The target was a copper oxidase from Micrococcaceae.

Target sequence: MAWWWETEHAGFRLGFTSRAQGNLALHVGEGNDAAANRARLAARLGLATGQLRFLNQVHSAEVVDASEADPVTVHTGDAWISPDGSHPLAIMVADCLPVLLTAQRADGTPLTAAAHAGRPGLIAGILENTVAQLRRYSAVEITAWIGPGACGDCYEVPQKMHDELTGDRPALSSTTRWGTPALDLRAQAAVVLQAAGVAVVDVPGCTIEAPQLFSHRRSQRTGEPEGRLAGIITPVG

Starting nanobody, numbered sequentially: QVQLVETGGGLVQPGGSLRLSCTASGFTLSPYLSTWYRQAPGKQRELVAVIKAKNGSTNYTDSVRGRFTISRDNTKNMVYLQMNSLKPEDTAVYYCNVDSASSWGQGTQVTVSS

Predicted starting complex, target first:
């Protein structure tokens, strides 16, 4: 079953799922289906059920350190770091941006991270906080992959919100295809990461427009069943 | 490997103009976002201007709006920053970037001094 996108980089498998992997969120849609879908996904990655780590995501700027997190507890936060790159990490989205990160120390030893960057978290600094945590663990070279999310042509917001958020964030400002105020979360994420010294790889895709991807906004508009896709980073082999 | 080379900086009097150029090469897909940043001594690097490939839309930080213009030439893989009505506060090293670059270029020094 085809993912939206996948690659191998620096000893890690990175990818963004599609509807073909089914809903991955236990709290959305049919909960039993999500558990089975996660088990199949883990098996495809060569992982035991439960080895692929998910968060209780709340659109915050909180980063959870996988090396300190109890493996049986579902932790609350909106990003993972793996200070030795050993942890399989997942971040769920359906319009918010999934961002996967690889990093190296000066001696070449690896670190990884994964971040959920929705509008509130992006503004509150989830990406800056994730990069700062990698730097606290001595990361010197960091690369980020920005995956599919709501695009600036589709992510309509009220005029008041647009004006409040874009005044000092020129990359965030956008207009929908039909001429209304919009936010470009992808452009803002790229700028934030570049300013933090992170190399950015764009993995394009609009969750609202692409029928192969889950979208919260499209589900609310059309009544199609809800689901979440994931950004995943895990060691190869 | 994306490589970035900035040129066009120099010493200029207040009220003067400069045009900065950026050659971006080594990418397999045209970048969707091209940017200019600047860094004054002892300050953090700050975003100055953006241009988006899809519709050519531009935006600027408030301190340069109306004075600076970002543009692209896709046939030459060049990004430009036209800087007019320069002020001493614009003194900085200027860097371009694109969304597929893995590192910064050397930048180009702009000094605005009477």
């Amino acid at each position: 079953m085809a993912w939206w996108w996948e690659t191998e980089h620096a000893g890690f498998r990175l990818g963004f799922t599609s509807r073909a992997q089914g809903n991955l969120a236990l709290h959305v849609g049919e909960g039993n289906d999500a558990a089975a879908n996660r088990a199949r996904l883990a098996a495809r990655l060569g992982l035991a059920t439960g080895q692929l780590r998910f968060l209780n995501q709340v659109h915050s700027a909180e980063v959870v350190d996988a090396s300190e997190a109890d493996p049986v507890t579902v932790h609350t936060g909106d990003a993972w770091i793996s200070p030795d790159g050993s942890h399989p990490l997942a971040i769920m989205v359906a319009d918010c941006l999934p961002v996967l990160l690889t990093a190296q120390r000066a001696d070449g030893t690896p670190l990884t991270a994964a971040a959920h960057a929705g509008r509130p978290g992006l503004i509150a600094g989830i990406l800056e906080n994730t990069v700062a945590q990698l730097r606290r663990y001595s990361a010197v070279e960091i690369t980020a992959w920005i995956g599919p999310g709501a695009c600036g042509d589709c992510y309509e917001v009220p005029q008041k919100m647009h004006d409040e958020l874009t005044g000092d964030r020129p990359a965030l400002s956008s207009t929908t295809r039909w001429g209304t105020p919009a936010l470009d979360l992808r452009a803002q994420a790229a700028v934030v990461l570049q300013a933090a010294g992170v190399a950015v790889v764009d993995v394009p895709g609009c969750t609202i427009e692409a029928p192969q991807l889950f979208s919260h906004r499209r589900s609310q508009r059309t009544g199609e069943p809800e689901g979440r896709l994931a950004g995943i980073i895990t060691p190869v082999g | 490997q994306v490589q970035l080379v900035e040129t066009g900086g120099g010493l200029v009097q207040p009220g003067g103009s400069l045009r900065l150029s950026c050659t971006a090469s080594g990418f397999t897909l045209s970048p969707y976002l091209s940017t200019w940043y600047r860094q004054a001594p002892g300050k953090q690097r700050e975003l100055v201007a953006v241009i988006k490939a899809k519709n050519g839309s531009t935006n600027y930080t408030d301190s340069v709006r109306g004075r600076f213009t970002i543009s692209r030439d896709n046939t030459k893989n060049m990004v430009y920053l036209q800087m007019n009505s320069l002020k001493p506060e614009d003194t900085a090293v200027y860097y371009c970037n694109v969304d597929s670059a893995s590192s910064w270029g050397q930048g180009t020094q702009v000094t605005v001094s009477s």

Every structure and effect reported here was computed rather than measured.

Computationally, the binder carrying Leu29→Ser bound favorably compared with the starting design. This CDR1 position made no lasting contact with the target as either leucine or the smaller, polar serine, so the contacts did not explain the gain. The variant became the running best.

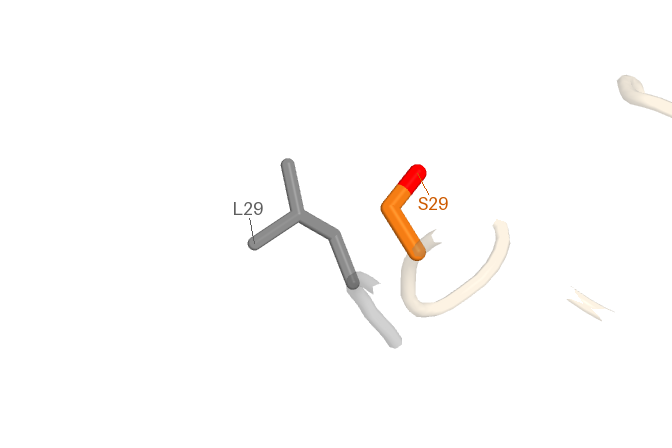
Leu29→Ser, with the old side chain gray and the new one orange; target residues, otherwise blue, are too distant to be drawn. Each close-up shows one of several predicted models, with close polar atoms joined by dashes; the text counts only contacts that most of the models share.

Introducing Tyr32→Asp + Ser102→Ile into the binder greatly decreased its predicted affinity. In CDR1, Tyr32 had hydrogen-bonded to target Asp184 and rested against target Arg186 and Ala187. The short, negatively charged aspartate kept none of these contacts, and binder Lys52 also lost its hydrogen bond to the backbone of target Ala171. In CDR3, Ile102 lay against target Ala199 as serine had. Losing the aromatic ring was a plausible cause, although the edits were not separated. Neither was kept.

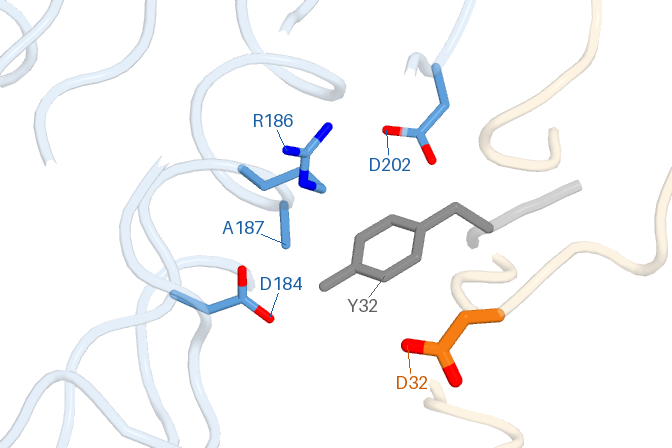
Tyr32→Asp with target Asp184, Arg186, Ala187 and Asp202.

In predicted binding, the Asp99→Trp + Ser102→Ile variant underperformed the running best by a wide margin. Asp99 in CDR3 had formed a backbone-to-backbone hydrogen bond with target Val200. Tryptophan gave this up and lay against target Ile146, Arg186, Ala190 and Asp202, while Ile102 again met target Ala199. The bulky ring may have displaced the loop, but Ile102 had now appeared in two poor variants and was also suspect. Both edits were dropped.

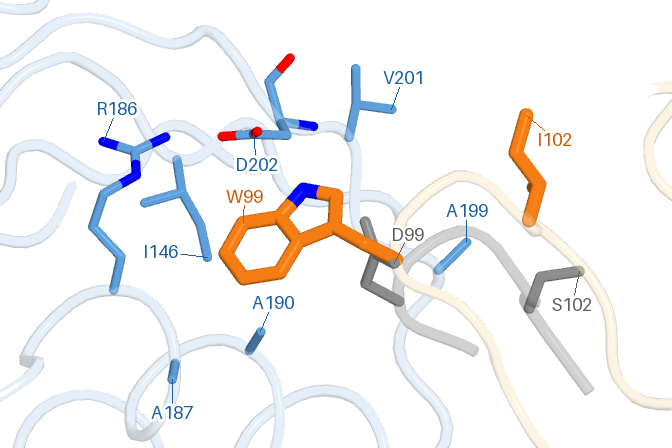
Asp99→Trp + Ser102→Ile with target Ile146, Arg186, Ala190, Ala199 and Asp202.

Versus the running best, the Lys54→Tyr + Ser102→His variant was predicted to be the stronger binder. In CDR2, Lys54 had formed a salt bridge with target Asp153 but sat near the like charge of target Arg177. The neutral tyrosine hydrogen-bonded to target Asp184 instead. His102 retained the contact with target Ala199 and reached further, touching target Glu141 and hydrogen-bonding to target Thr143 and the backbone of target Ile142. Elsewhere, binder Lys52 gained contact with target Ala187, and binder Asn59 lost its hydrogen bond to the backbone of target Pro170. Either relief of charge repulsion or the histidine ring's ability to both pack and hydrogen-bond could have helped. Both edits were carried forward.

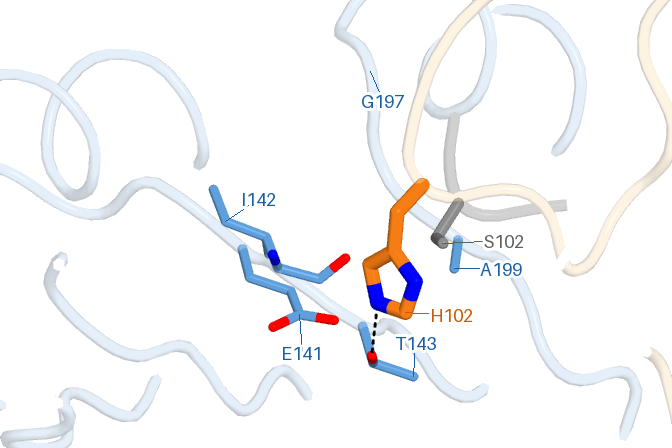
Ser102→His with target Glu141, Ile142, Thr143 and Ala199.

Computationally, the binder carrying Asp99→Phe bound comparably to the running best. Phenylalanine lost the backbone hydrogen bond to target Val200 but settled against that residue and target Ala190 and Asp202. Hydrogen bonds also formed from binder Tyr32 to target Asp184 and from binder Asn59 to the backbone of target Pro170. Gains and losses may have canceled, and Asp99 stayed.

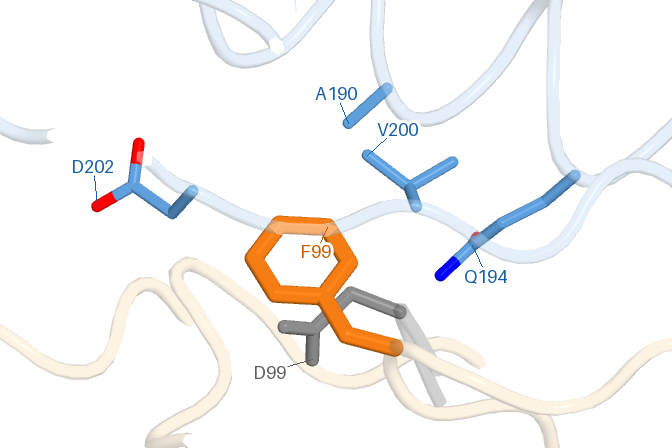
Asp99→Phe with target Ala190, Gln194, Val200 and Asp202.

Introducing Tyr54→Ser left the binder's predicted affinity essentially unchanged. Serine lost the hydrogen bond to target Asp184 and found no stable partner, while binder Lys52 lost its contacts with target Ala171 and Ala187. The tyrosine therefore seemed dispensable, suggesting that the earlier gain had come from His102 or from removing the lysine. The running best retained Tyr54.

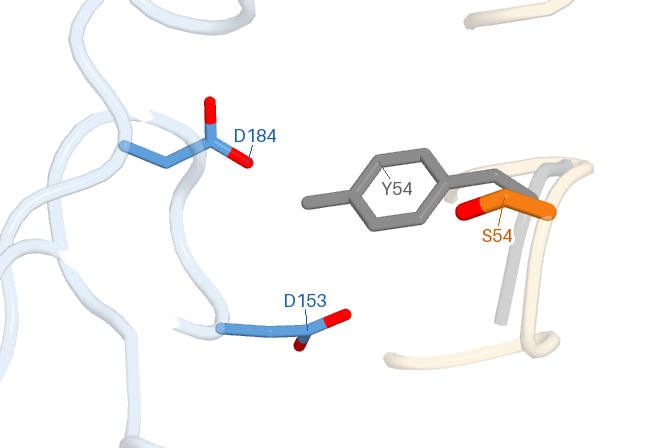
Tyr54→Ser with target Asp153 and Asp184.

The Thr35→Leu + Ser100→Ile variant's modeled binding paralleled that of the running best. In CDR1, position 35 exchanged a hydrogen bond to target Gln194 for nonpolar contact with target Val191. Position 100 in CDR3 only grazed the target with either side chain. Nearby contacts shifted in both directions, with binder Tyr32, for example, replacing Tyr54 as a hydrogen-bond partner of target Asp184. The trade appeared even, and neither edit was adopted.

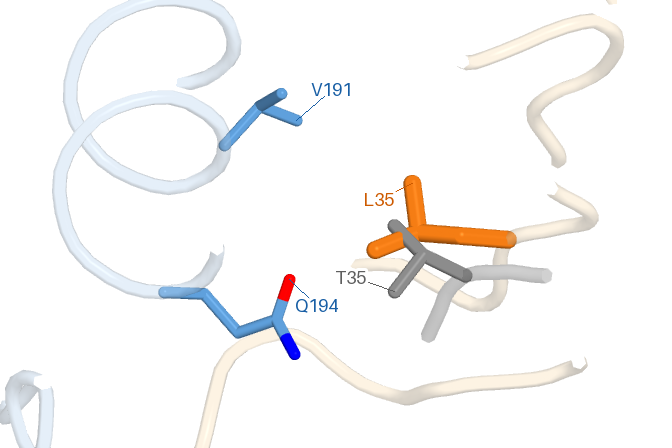
Thr35→Leu with target Val191 and Gln194.

Versus the running best, the Val50→Phe + Ser100→Phe variant was predicted to be a much weaker binder. Val50 in CDR2 had fitted against target Ala171, whereas Ser100 had merely brushed target Ala199 and Val200. The variant could not be placed reliably on the target, so its contacts were unknown. A phenyl ring may have been too large for the space valine occupied, though Phe100 could also have contributed. Both edits were discarded.

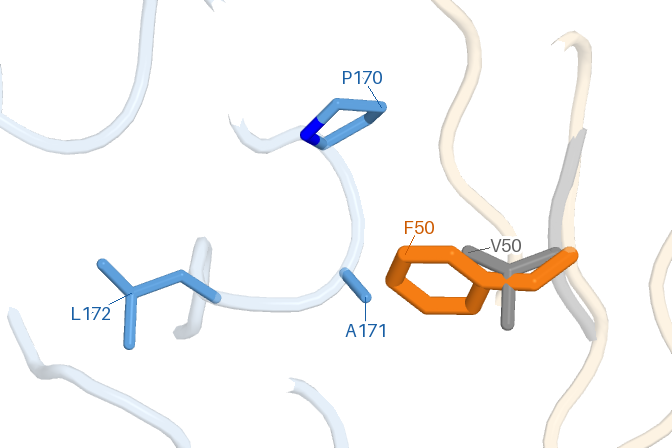
Val50→Phe, with the variant laid onto the earlier design's pose, beside target Pro170, Ala171 and Leu172.

Computationally, the binder carrying Tyr32→Asp + Ser100→Ala bound unfavorably compared with the running best. Tyr32 had leaned on target Arg186 and Asp202, and aspartate replaced that packing with a negative charge close to the same Asp202. Ala100, like serine, stayed at the fringe of the interface. Lost packing and charge repulsion at position 32 were the likelier explanation, consistent with the earlier Asp32 variant. The running best stood.

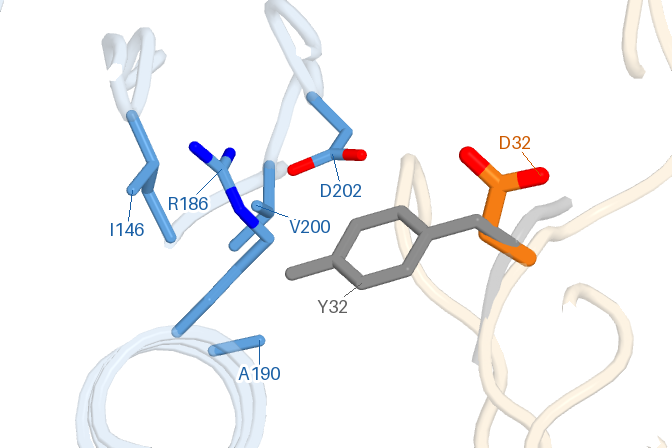
Tyr32→Asp with target Ile146, Arg186, Ala190 and Asp202.

Introducing Leu33→Asn + Tyr54→Trp sharply decreased the binder's predicted affinity. Leu33 in CDR1 had touched target Ala190, and Tyr54 had hydrogen-bonded to target Asp184. No dependable arrangement of the new complex emerged. Polar asparagine may have suited the nonpolar helix surface poorly, or tryptophan may have crowded a position that had tolerated smaller residues. Neither edit was retained.

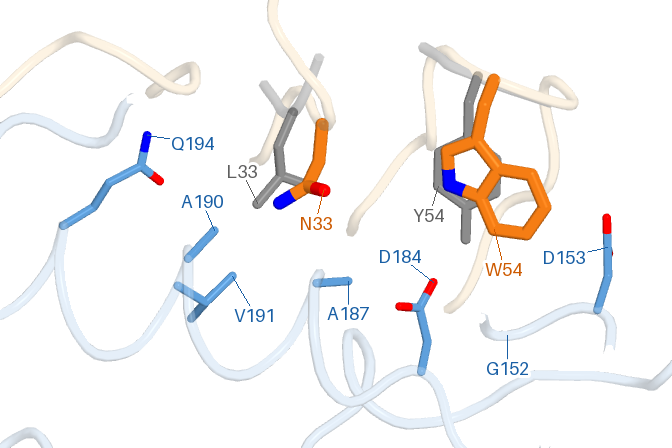
Leu33→Asn + Tyr54→Trp with target Asp153, Asp184, Ala187 and Ala190.

In predicted binding, the Ser34→Gln + Lys52→Arg variant outperformed the running best. Position 34 in CDR1 had no persistent target contact before or after. In CDR2, Arg52 preserved lysine's salt bridge to target Asp184 and its hydrogen bond to the backbone of target Ala171. It gave up contacts with target Ser173 and Ala187 but also packed against Asp184. Around it, binder Tyr54 switched its hydrogen bond from target Asp184 to Asp153, binder Tyr32 bonded to target Asp184, and binder Asn59 bonded to the backbone of target Pro170. Arginine's broad, positively charged tip may have organized this polar network, although an indirect effect of Gln34 could not be excluded. Both edits entered the running best.

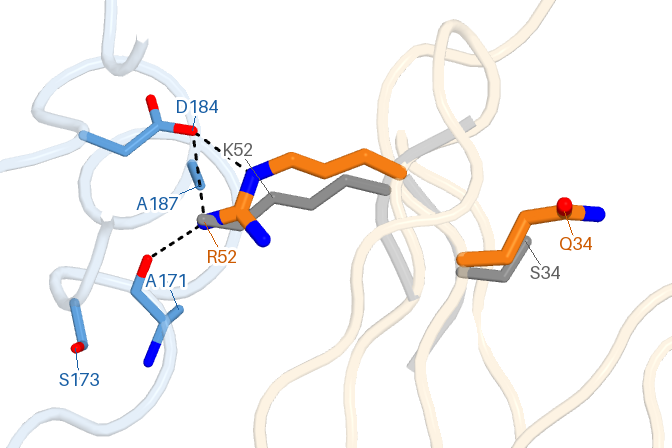
Ser34→Gln + Lys52→Arg with target Ala171, Ser173, Asp184 and Ala187.

Versus the running best, the Leu33→Ala + His102→Asn variant was expected to bind far more weakly. Leu33 had rested on target Ala187, and His102 had engaged target Glu141, Ile142, Thr143 and Ala199. The variant's position on the target was too uncertain for contacts to be assigned. Both replacements were smaller and might have fallen short of their partners, but their effects could not be separated. Leu33 and His102 stayed.

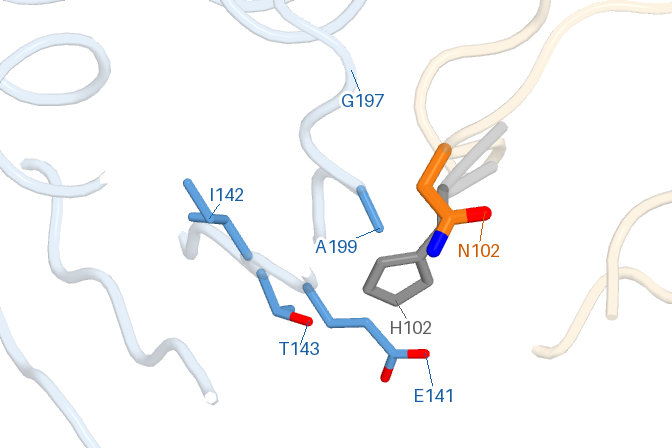
His102→Asn with target Glu141, Ile142, Thr143 and Ala199.

Computationally, the binder carrying Asn55→Tyr + Asn59→Val bound much less favorably than the running best. Of these CDR2 residues, Asn55 had only skimmed target Asp153, and its replacement made no lasting contact. Asn59 had hydrogen-bonded to the backbone of target Pro170 and Ser173. Valine still touched Pro170, but its side chain could form neither bond. Binder Leu47, Val50 and Tyr54 also lost contacts with target Pro170, Ala171 and Asp153, respectively, suggesting that Asn59 had helped hold this side of the interface in place. Both edits were rejected.

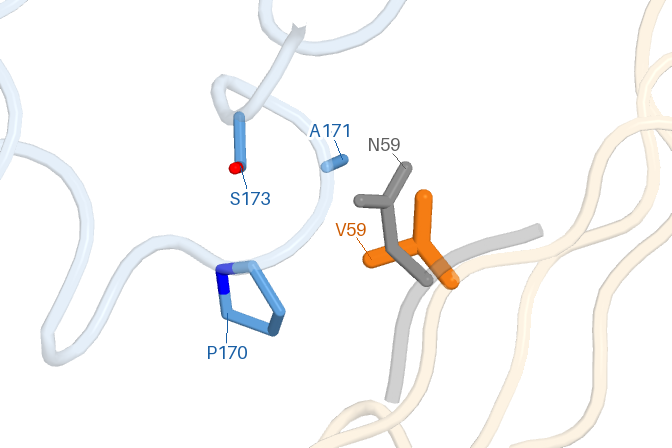
Asn59→Val with target Pro170, Ala171 and Ser173.

Introducing Leu33→Val + Asp99→Tyr left the computed affinity about the same. Valine preserved leucine's nonpolar contact with target Ala187. Tyr99 lost the backbone hydrogen bond and packing with target Val200 and gained no regular partner. New packing of binder Tyr32 against target Asp184, and of binder His102 against target Ile142, may have compensated. Neither edit was carried forward.

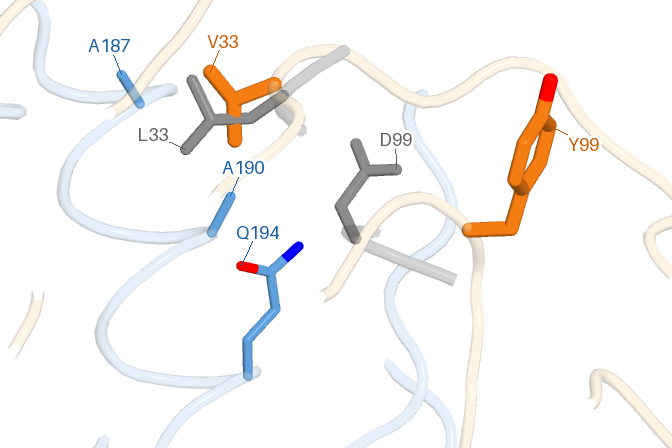
Leu33→Val + Asp99→Tyr, with the old binder laid onto the new pose, beside target Ala187, Ala190 and Gln194.

The best design overall carried Leu29→Ser + Ser34→Gln + Lys52→Arg + Lys54→Tyr + Ser102→His. It was predicted to bind far better than the starting nanobody, and its interface was modeled with confidence.

Final sequence: QVQLVETGGGLVQPGGSLRLSCTASGFTSSPYLQTWYRQAPGKQRELVAVIRAYNGSTNYTDSVRGRFTISRDNTKNMVYLQMNSLKPEDTAVYYCNVDSAHSWGQGTQVTVSS

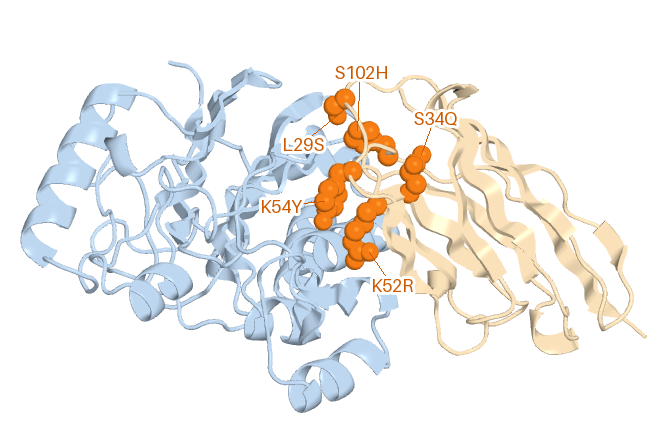
The final complex, with the target pale blue, the binder pale orange and side chains that differ from the start as orange spheres.

Taken together, the predictions favored a binder that combined modest nonpolar side chains with well-placed polar ones. Against the target's helices, they favored aromatic Tyr32 on target Arg186 and Ala187, leucine or valine at binder position 33, and compact Val50 on target Ala171. Framework Leu47 touched target Pro170 and Val191, while binder Tyr37 and Asn97 met target Gln194, although these three positions were never varied.

The favored polar contacts were Arg52 paired with target Asp184, Asn59 bonded to the target backbone at Pro170 and Ser173, and His102 reaching the target strand from Glu141 to Thr143. Binder positions 35, 54 and 99 tolerated some substitutions without gain, and the contacts left the benefit of Ser29 unexplained.

The predictions disfavored variants with a negative charge at binder position 32, a polar or very small residue at 33, a bulky ring at 50, valine at 59, tryptophan at 54 or 99, or isoleucine or asparagine at 102. Each of these was tested alongside another edit, as were Arg52 and His102, so their individual roles remained inferences.